# Designing a minibinder against a phage portal protein

Our target is a phage portal protein, with this sequence: MSFDIFFKQNAIKKENKKIVVSERFKDENGNSAKFEIKAISAAEDQILRDACTELKELPKKKGQFAPTLNTTKYLSMLCAACIVYPELGNAELQDSYGVKTKPELLTAMLLPAEYQDLAAEIQNINGFKTQEDLTEEAKN

We start from this 80-residue minibinder: SRRRRELRRMRRAIRRLLRAAGSAEYRRLARFLIRQYRALRRAFERDDANDSELEMAFEALRDNIRRLEDAYDDAEEEDR

Computed backbone of the complex, before any changes:
């Protein structure tokens, strides 16, 4: 078939990436531990977006509603879905931070700048362009 | 299963909302719920969806259906 290259088994898989997110977690050799992140499919991303889309009444237009993406919730859900290691679903790990979900664990583990840096890496591996990326492209 | 029964109830509720839409705005919102329902049904029928992500999608659609039903009720009261 002339379109065999589009079959799932023939598609080149986006490779996972290992990154240091925080210097606060050390492995047995004293090196900063690495998170492992992956890309997700557009179908998986749509599930996350739908889970974070709320019908909200417009603040100054009583009786008028719009589908509204909760972007803060979506970002935390996206980050959590793209992390292969550590296992954010591990109950003992969640208990050690006093949380019950993967997104809560992630934001409890990391300092604000660490979380922002992780989110940028996850957007990059999924092919999203950040504002910094777009600004850099505009210089050319 | 409980989720399959809920999907059937959601489909019926959204169809009622689409039929009862009294404005283009409400018809557009009901069509958004149809798209959300279809995406959720596809995710449920595939084996590759994470259970917690799936549960969150069920909760979101459930809440959105209720909100639109409430909006319809409020609109009918204003027309009286």
């Amino acid at each position: 078939m002339s379109f065999d290259i589009f079959f799932k088994q023939n598609a080149i898989k986006k490779e996972n990436k290992k990154i240091v997110v925080s210097e606060r977690f050390k492995d047995e050799n004293g090196n900063s531990a690495k998170f492992e992140i992956k890309a997700i499919s557009a179908a998986e991303d749509q599930i996350l977006r739908d889970a974070c889309t709320e019908l909200k009444e417009l603040p100054k237009k009583k009786g008028q509603f719009a589908p509204t993406l909760n972007t803060t919730k979506y970002l935390s859900m996206l980050c959590a879905a793209c992390i292969v290691y550590p296992e954010l679903g591990n109950a003992e790990l969640q208990d050690s931070y006093g949380v019950k979900t993967k997104p809560e664990l992630l934001t409890a583990m990391l300092l604000p700048a660490e979380y922002q840096d992780l989110a940028a890496e996850i957007q990059n591996i999924n092919g999203f362009k950040t504002q910094e990326d777009l600004t850099e492209e505009a210089k050319n | 299963s409980r989720r399959r029964r809920e999907l059937r109830r959601m489909r019926r509720a959204i169809r009622r909302l689409l039929r009862a839409a009294g404005s283009a705005e409400y018809r557009r919102l009901a069509r958004f719920l149809i798209r959300q329902y279809r995406a959720l049904r596809r995710a449920f029928e595939r084996d590759d969806a994470n259970d917690s992500e799936l549960e969150m999608a069920f909760e979101a659609l459930r809440d959105n259906i209720r909100r639109l039903e409430d909006a319809y009720d409020d609109a009918e009261e204003e027309d009286r």

Every structure and outcome here is computed, so each verdict comes from a prediction rather than an experiment.

## 1. Glu25Asp and Phe32Ser

We begin with Glu25Asp and Phe32Ser in the binder's second helix, and the pair ranks worse than the starting design. Glu25 only grazes the target's Phe65, but Phe32 lies against its Thr53, Leu55 and Pro67. The variant cannot be placed reliably on the target. Trading a ring for a small polar group probably leaves that largely greasy patch uncovered, though Asp25 may share the blame.

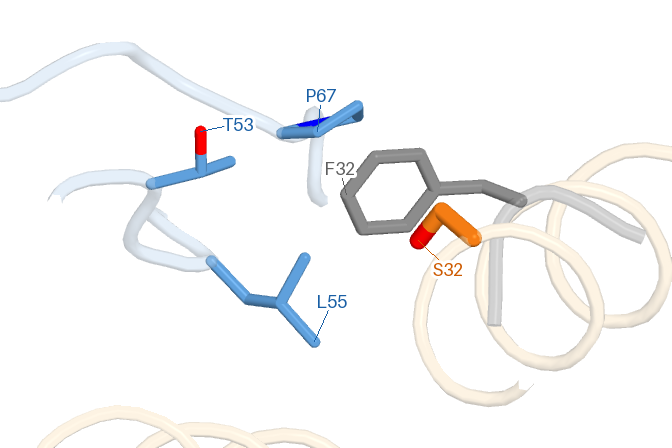
Phe32Ser beside the target's Thr53, Leu55 and Pro67, with the old side chain gray, the new one orange and target residues blue. The close-ups each come from a single predicted structure, whose polar contacts are dashed; a bond that most other predictions lack is treated as absent in the text.

## 2. Leu33Met

Next door, Leu33Met is predicted to be deleterious. The binder's Leu33 has no consistent contact with the target, yet with methionine the complex becomes uncertain. The contacts don't explain this, and the starting design remains the current lead.

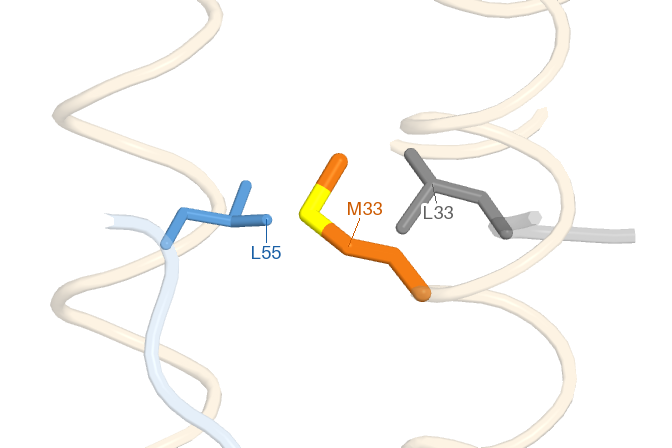
Leu33Met, shown with the target's Leu55.

## 3. Glu53Trp and Leu68Phe

Now take Glu53Trp and Leu68Phe in the third helix, which together are inferior by the score. Glu53 rests on the target's Leu48, while Leu68 just brushes its Leu55. With both rings installed, no dependable binding mode emerges. Added bulk may be the trouble, but we can't say at which site.

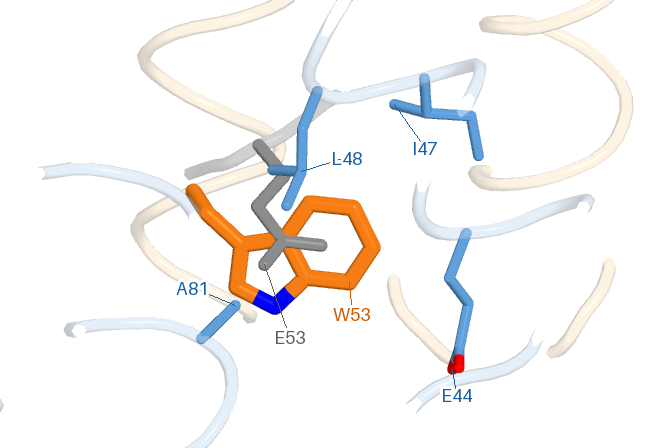
Glu53Trp among the target's Glu44, Ile47, Leu48 and Ala81.

## 4. Phe32Thr and Gln36His

Combining Phe32Thr with Gln36His also ranks worse, leaving the binder's placement unresolved. Threonine offers much less surface than phenylalanine to the target's Thr53, Leu55 and Pro67. Gln36, meanwhile, lies against the target's Asp50 and hydrogen-bonds to its backbone, a geometry that a rigid histidine ring may not reproduce. Either change could be responsible.

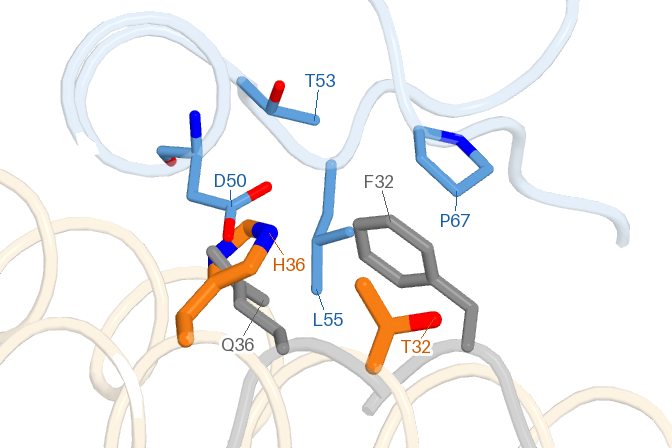
Gln36His and Phe32Thr with the target's Asp50, Thr53, Leu55 and Pro67.

## 5. Arg67Lys and Asp74Glu

Arg67Lys with Asp74Glu, both in the third helix, is predicted to be beneficial. Like the arginine, Lys67 sits against the target's Leu55, but it also hydrogen-bonds to that residue's backbone. Glu74 just reaches the target's Lys62, where aspartate had no lasting contact.

Elsewhere, the binder's Gln36 gains a hydrogen bond to the target's Thr53 backbone, and its Asn50 and Met56 meet the target's Lys102 and Lys73, respectively. Lysine's slimmer tip plausibly suits the exposed strand edge, although neither replacement is tested alone. Both go into the current lead.

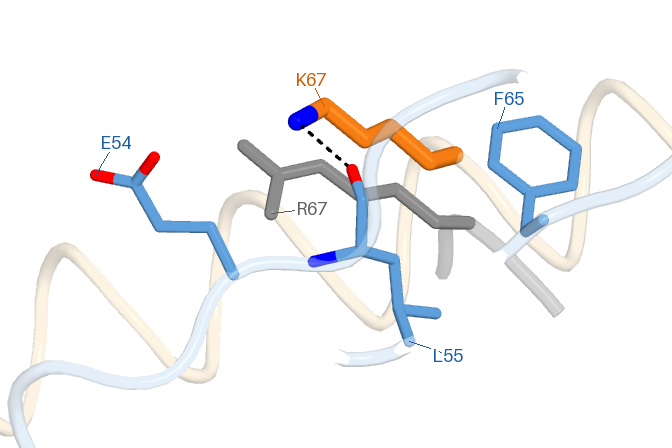
Arg67Lys next to the target's Glu54, Leu55 and Phe65.

## 6. Leu29His and Asn50Ser

With Leu29His and Asn50Ser, the design ranks far worse than the current lead. Leu29, in the second helix, covers the target's Phe65 and Pro67, and Asn50, in a loop, leans on its Lys102. The variant has no trustworthy docked arrangement. A polar ring against two nonpolar residues is a likely cost, though the loop change could matter too.

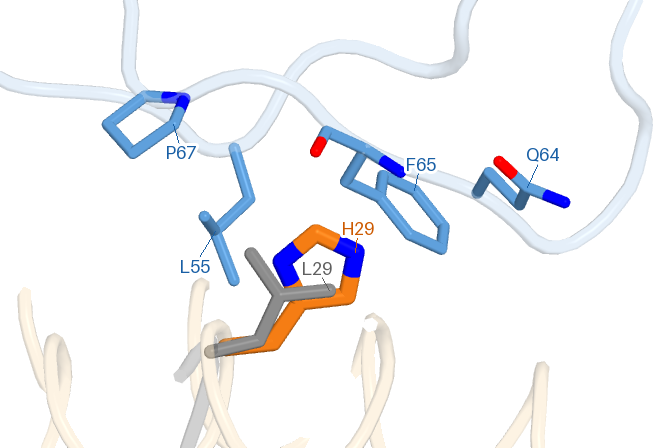
Leu29His facing the target's Leu55, Gln64, Phe65 and Pro67.

## 7. Leu29Ile and Asn64Ser

Leu29Ile paired with Asn64Ser is predicted to be deleterious, and the binder again finds no clear position. Isoleucine stays hydrophobic but branches closer to the backbone, which may alter the fit against the target's Phe65 and Pro67. Asn64, in the third helix, hydrogen-bonds to the backbone of the target's Thr53 and Leu55 while touching Glu54 and Leu55. An amide can both donate and accept along a strand edge, and serine is probably too short to do the same job.

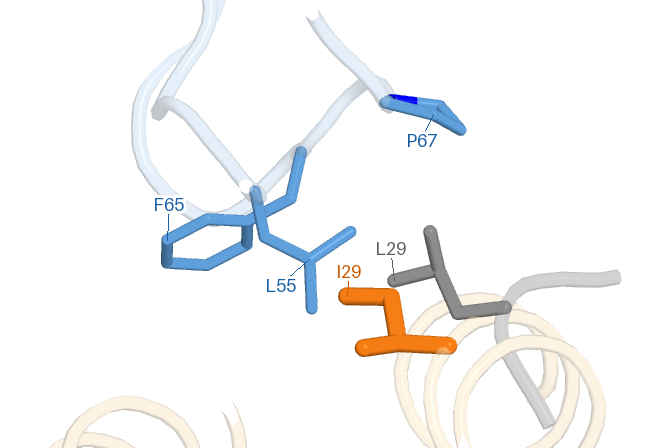
Leu29Ile with the target's Leu55, Phe65 and Pro67.

## 8. Met56Ala

Here is a single replacement in the third helix, Met56Ala, and it is far superior by the score. Methionine touches the target's Lys73, Met77 and Pro103, whereas alanine keeps only Met77. The binder's Gln36 now settles against the target's Asp50, and its Glu53 against Glu44. The Gln36 bond to the target's Thr53 disappears, as does the binder's Asn50 contact with Lys102.

So a residue can touch less and do better. Perhaps methionine crowds this spot, and alanine, which also favors helices, lets the binder seat more comfortably. Ala56 joins the current lead.

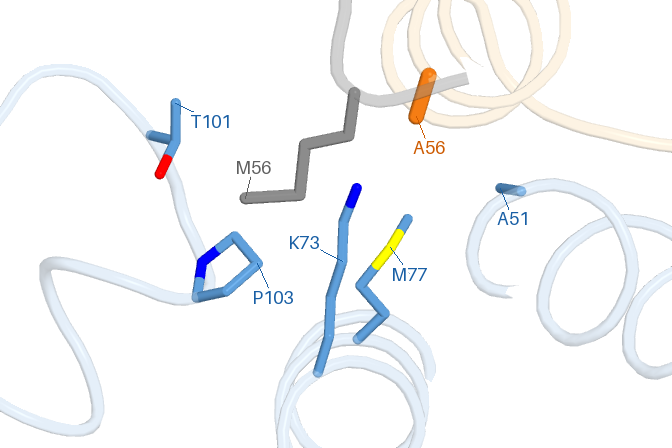
Met56Ala amid the target's Ala51, Lys73, Met77, Thr101 and Pro103.

## 9. Ala49Leu

In the loop between the second and third helices, Ala49Leu is predicted to be strongly deleterious. Both side chains contact the target's Ile47, so leucine finds no new partner. The binder's Glu53 also loses touch with the target's Glu44, and even relief from those like charges doesn't rescue the design. I would infer that the larger residue disturbs how the loop sits.

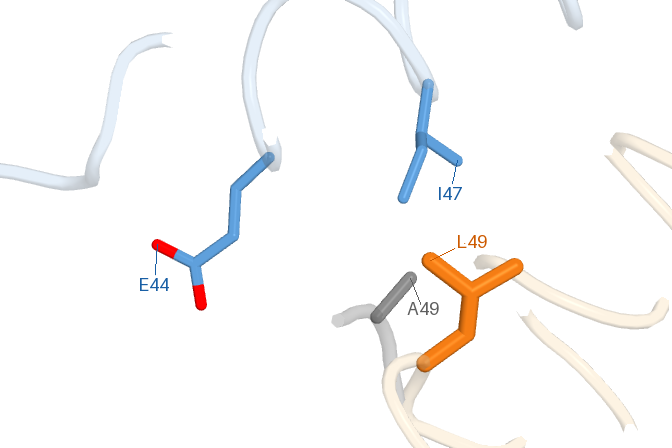
Ala49Leu near the target's Glu44 and Ile47.

## 10. Gln36Asn and Leu68Met

The predicted effect of Gln36Asn with Leu68Met is neutral. The shorter Asn36 still touches the target's Asp50 but loses the backbone hydrogen bond. Met68 makes fuller contact with the target's Leu55 than leucine does. A loss and a gain may cancel, or both may be minor, and we keep the current lead.

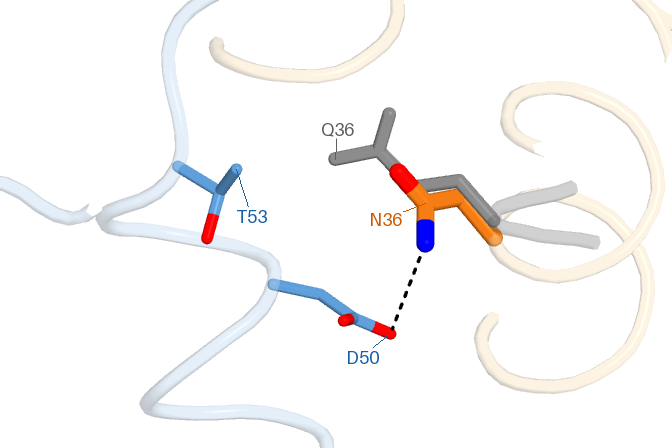
Gln36Asn beside the target's Asp50 and Thr53.

## 11. Asp48His and Glu53Ile

Asp48His together with Glu53Ile ranks far worse. In the binder's loop, Asp48 rests on the target's Ala43, while His48 merely skims Glu44. Ile53 removes the like-charge pairing with Glu44 and nestles against the target's Ile47, Leu48 and Ala81, which sounds attractive. But the binder's Gln36 no longer lies against the target's Asp50. Losing Asp48 may unsettle the loop, though we can't separate the two replacements.

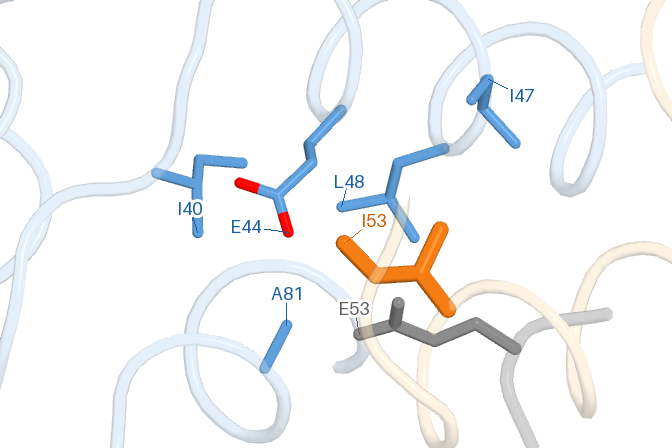
Glu53Ile with the target's Ile40, Glu44, Ile47, Leu48 and Ala81.

## 12. Ser52Glu and Ala71Arg

Toward opposite ends of the third helix, Ser52Glu and Ala71Arg give a design that ranks better. Ser52 has no regular partner, but glutamate reaches the target's Thr101 and Lys102 and hydrogen-bonds to the Lys102 backbone. An acidic group is a reasonable match for this lysine-rich stretch. Arg71 contacts the target's Phe65, as alanine does, while the binder's Tyr26 loses its hydrogen bond to the target's Gly63 backbone. The current lead takes both replacements.

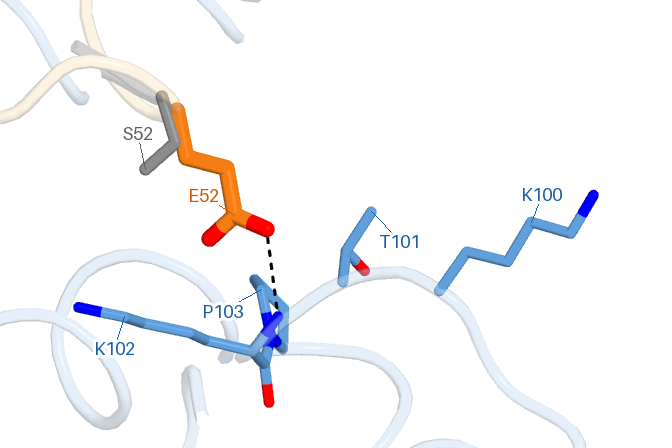
Ser52Glu alongside the target's Lys100, Thr101, Lys102 and Pro103.

## 13. Asp48Leu and Tyr72Ile

Asp48Leu with Tyr72Ile is far inferior by the score, and yields no reliable complex. Asp48 contacts the target's Ala43, whereas Tyr72, in the third helix, has no persistent target contact. Both variants that remove Asp48 fall sharply, hinting that the loop prefers aspartate, which often stabilizes turns. Each carries a second change, however.

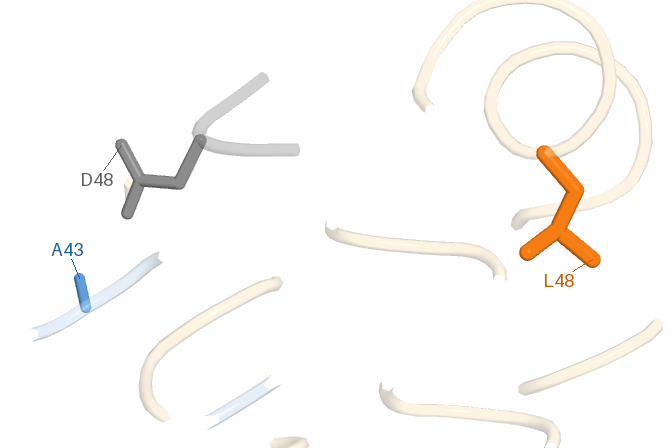
Asp48Leu near the target's Ala43, with the variant laid onto the earlier design's pose.

## 14. Ala39Asn

Back in the second helix, Ala39Asn is predicted to be neutral. Alanine only grazes the target's Gln46, Ile47 and Asp50. Asparagine lies against Gln46 and hydrogen-bonds to Asp50, but the new bond may simply replace bonds to water. The current lead keeps alanine.

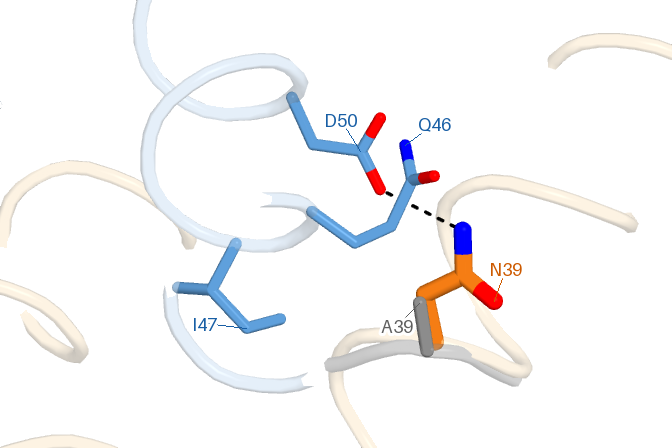
Ala39Asn with the target's Gln46, Ile47 and Asp50.

## 15. Glu25His and Ala39Asn

Trying Glu25His alongside Ala39Asn leaves the ranking about the same. His25 preserves glutamate's hydrogen bond to the target's Phe65 backbone and adds packing against Gln64 and Phe65. Asn39 again bonds to the target's Asp50, while the binder's Arg35 loses its salt bridge to that residue. The exchange appears even, and neither replacement is kept.

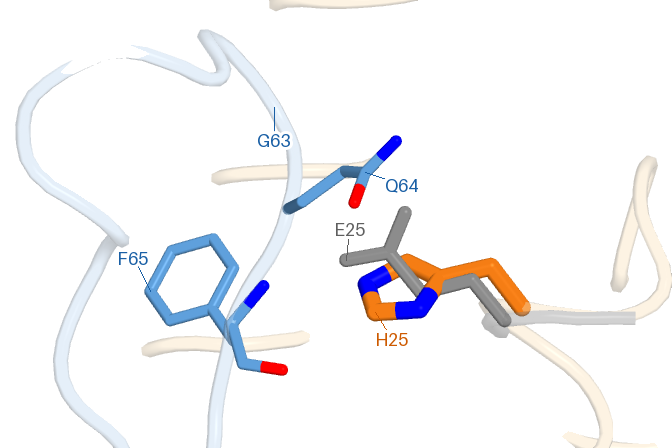
Glu25His beside the target's Gly63, Gln64 and Phe65.

## 16. Glu25His and Arg71Ala

Glu25His with the reversion Arg71Ala also comes out neutral in the prediction. His25 makes the same contacts as before, Ala71 still touches the target's Phe65, and the binder's Tyr26 recovers its bond to the target's Gly63 backbone. Arginine therefore looks dispensable, which points to Glu52 as the source of the gain in trial 12, unless His25 is compensating. The current lead stands.

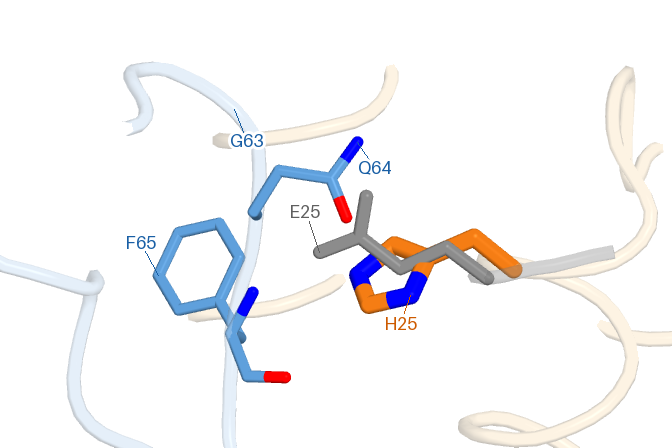
Glu25His with the target's Gly63, Gln64 and Phe65.

## 17. Arg46His

Arg46His, in the second helix, ranks level with the current lead. Neither side chain keeps up any contact with the target, so the indifference makes sense, and arginine stays.

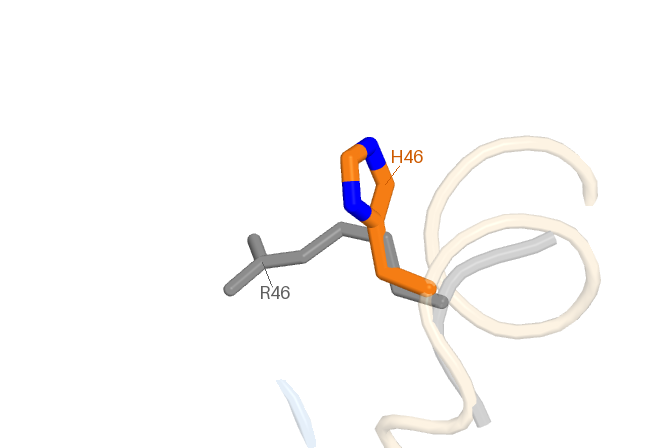
Arg46His, with no target residue close enough to be drawn.

## What this target wants from a binder

The best design is the one from trial 12, carrying Ser52Glu, Met56Ala, Arg67Lys, Ala71Arg and Asp74Glu. It ranks far better than the start, and its interface is predicted with confidence.

Here is its sequence: SRRRRELRRMRRAIRRLLRAAGSAEYRRLARFLIRQYRALRRAFERDDANDEELEAAFEALRDNIRKLEDRYDEAEEEDR

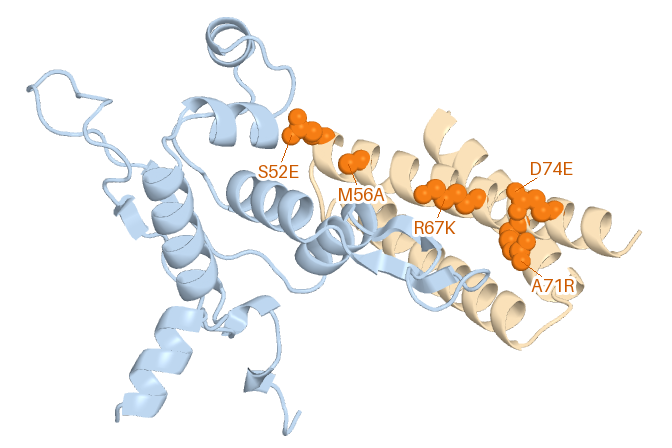
The whole final complex, with the target pale blue, the binder pale orange and side chains that differ from the start as orange spheres.

So what do the predictions favor? First, they favor hydrophobic cover, with the binder's Leu29 on the target's Phe65 and its Phe32 on Thr53, Leu55 and Pro67. Second, they favor polar side chains that reach the target's backbone: Asn64 to Thr53 and Leu55, Lys67 to Leu55, and Glu52 to Lys102. The binder's Lys67 and Arg35 also form salt bridges with the target's Glu54 and Asp50, respectively. Most of this evidence comes from paired replacements, so individual credit is tentative.

Third, they favor small residues where the fit seems tight. Alanine clearly ranks above methionine at binder position 56 and above leucine at 49, and the binder's Ala43, Ala57 and Ala60 lie against the target's Ile47 or Ala51. Binder positions 25, 39, 46 and 71 appear more forgiving.

The predictions argue against small or polar substitutes at 29 and 32, shortening Asn64, methionine at 33, and exchanging Asp48 or Glu53 for bulkier or greasier residues. Against this target, extra contacts alone do not make a design rank better.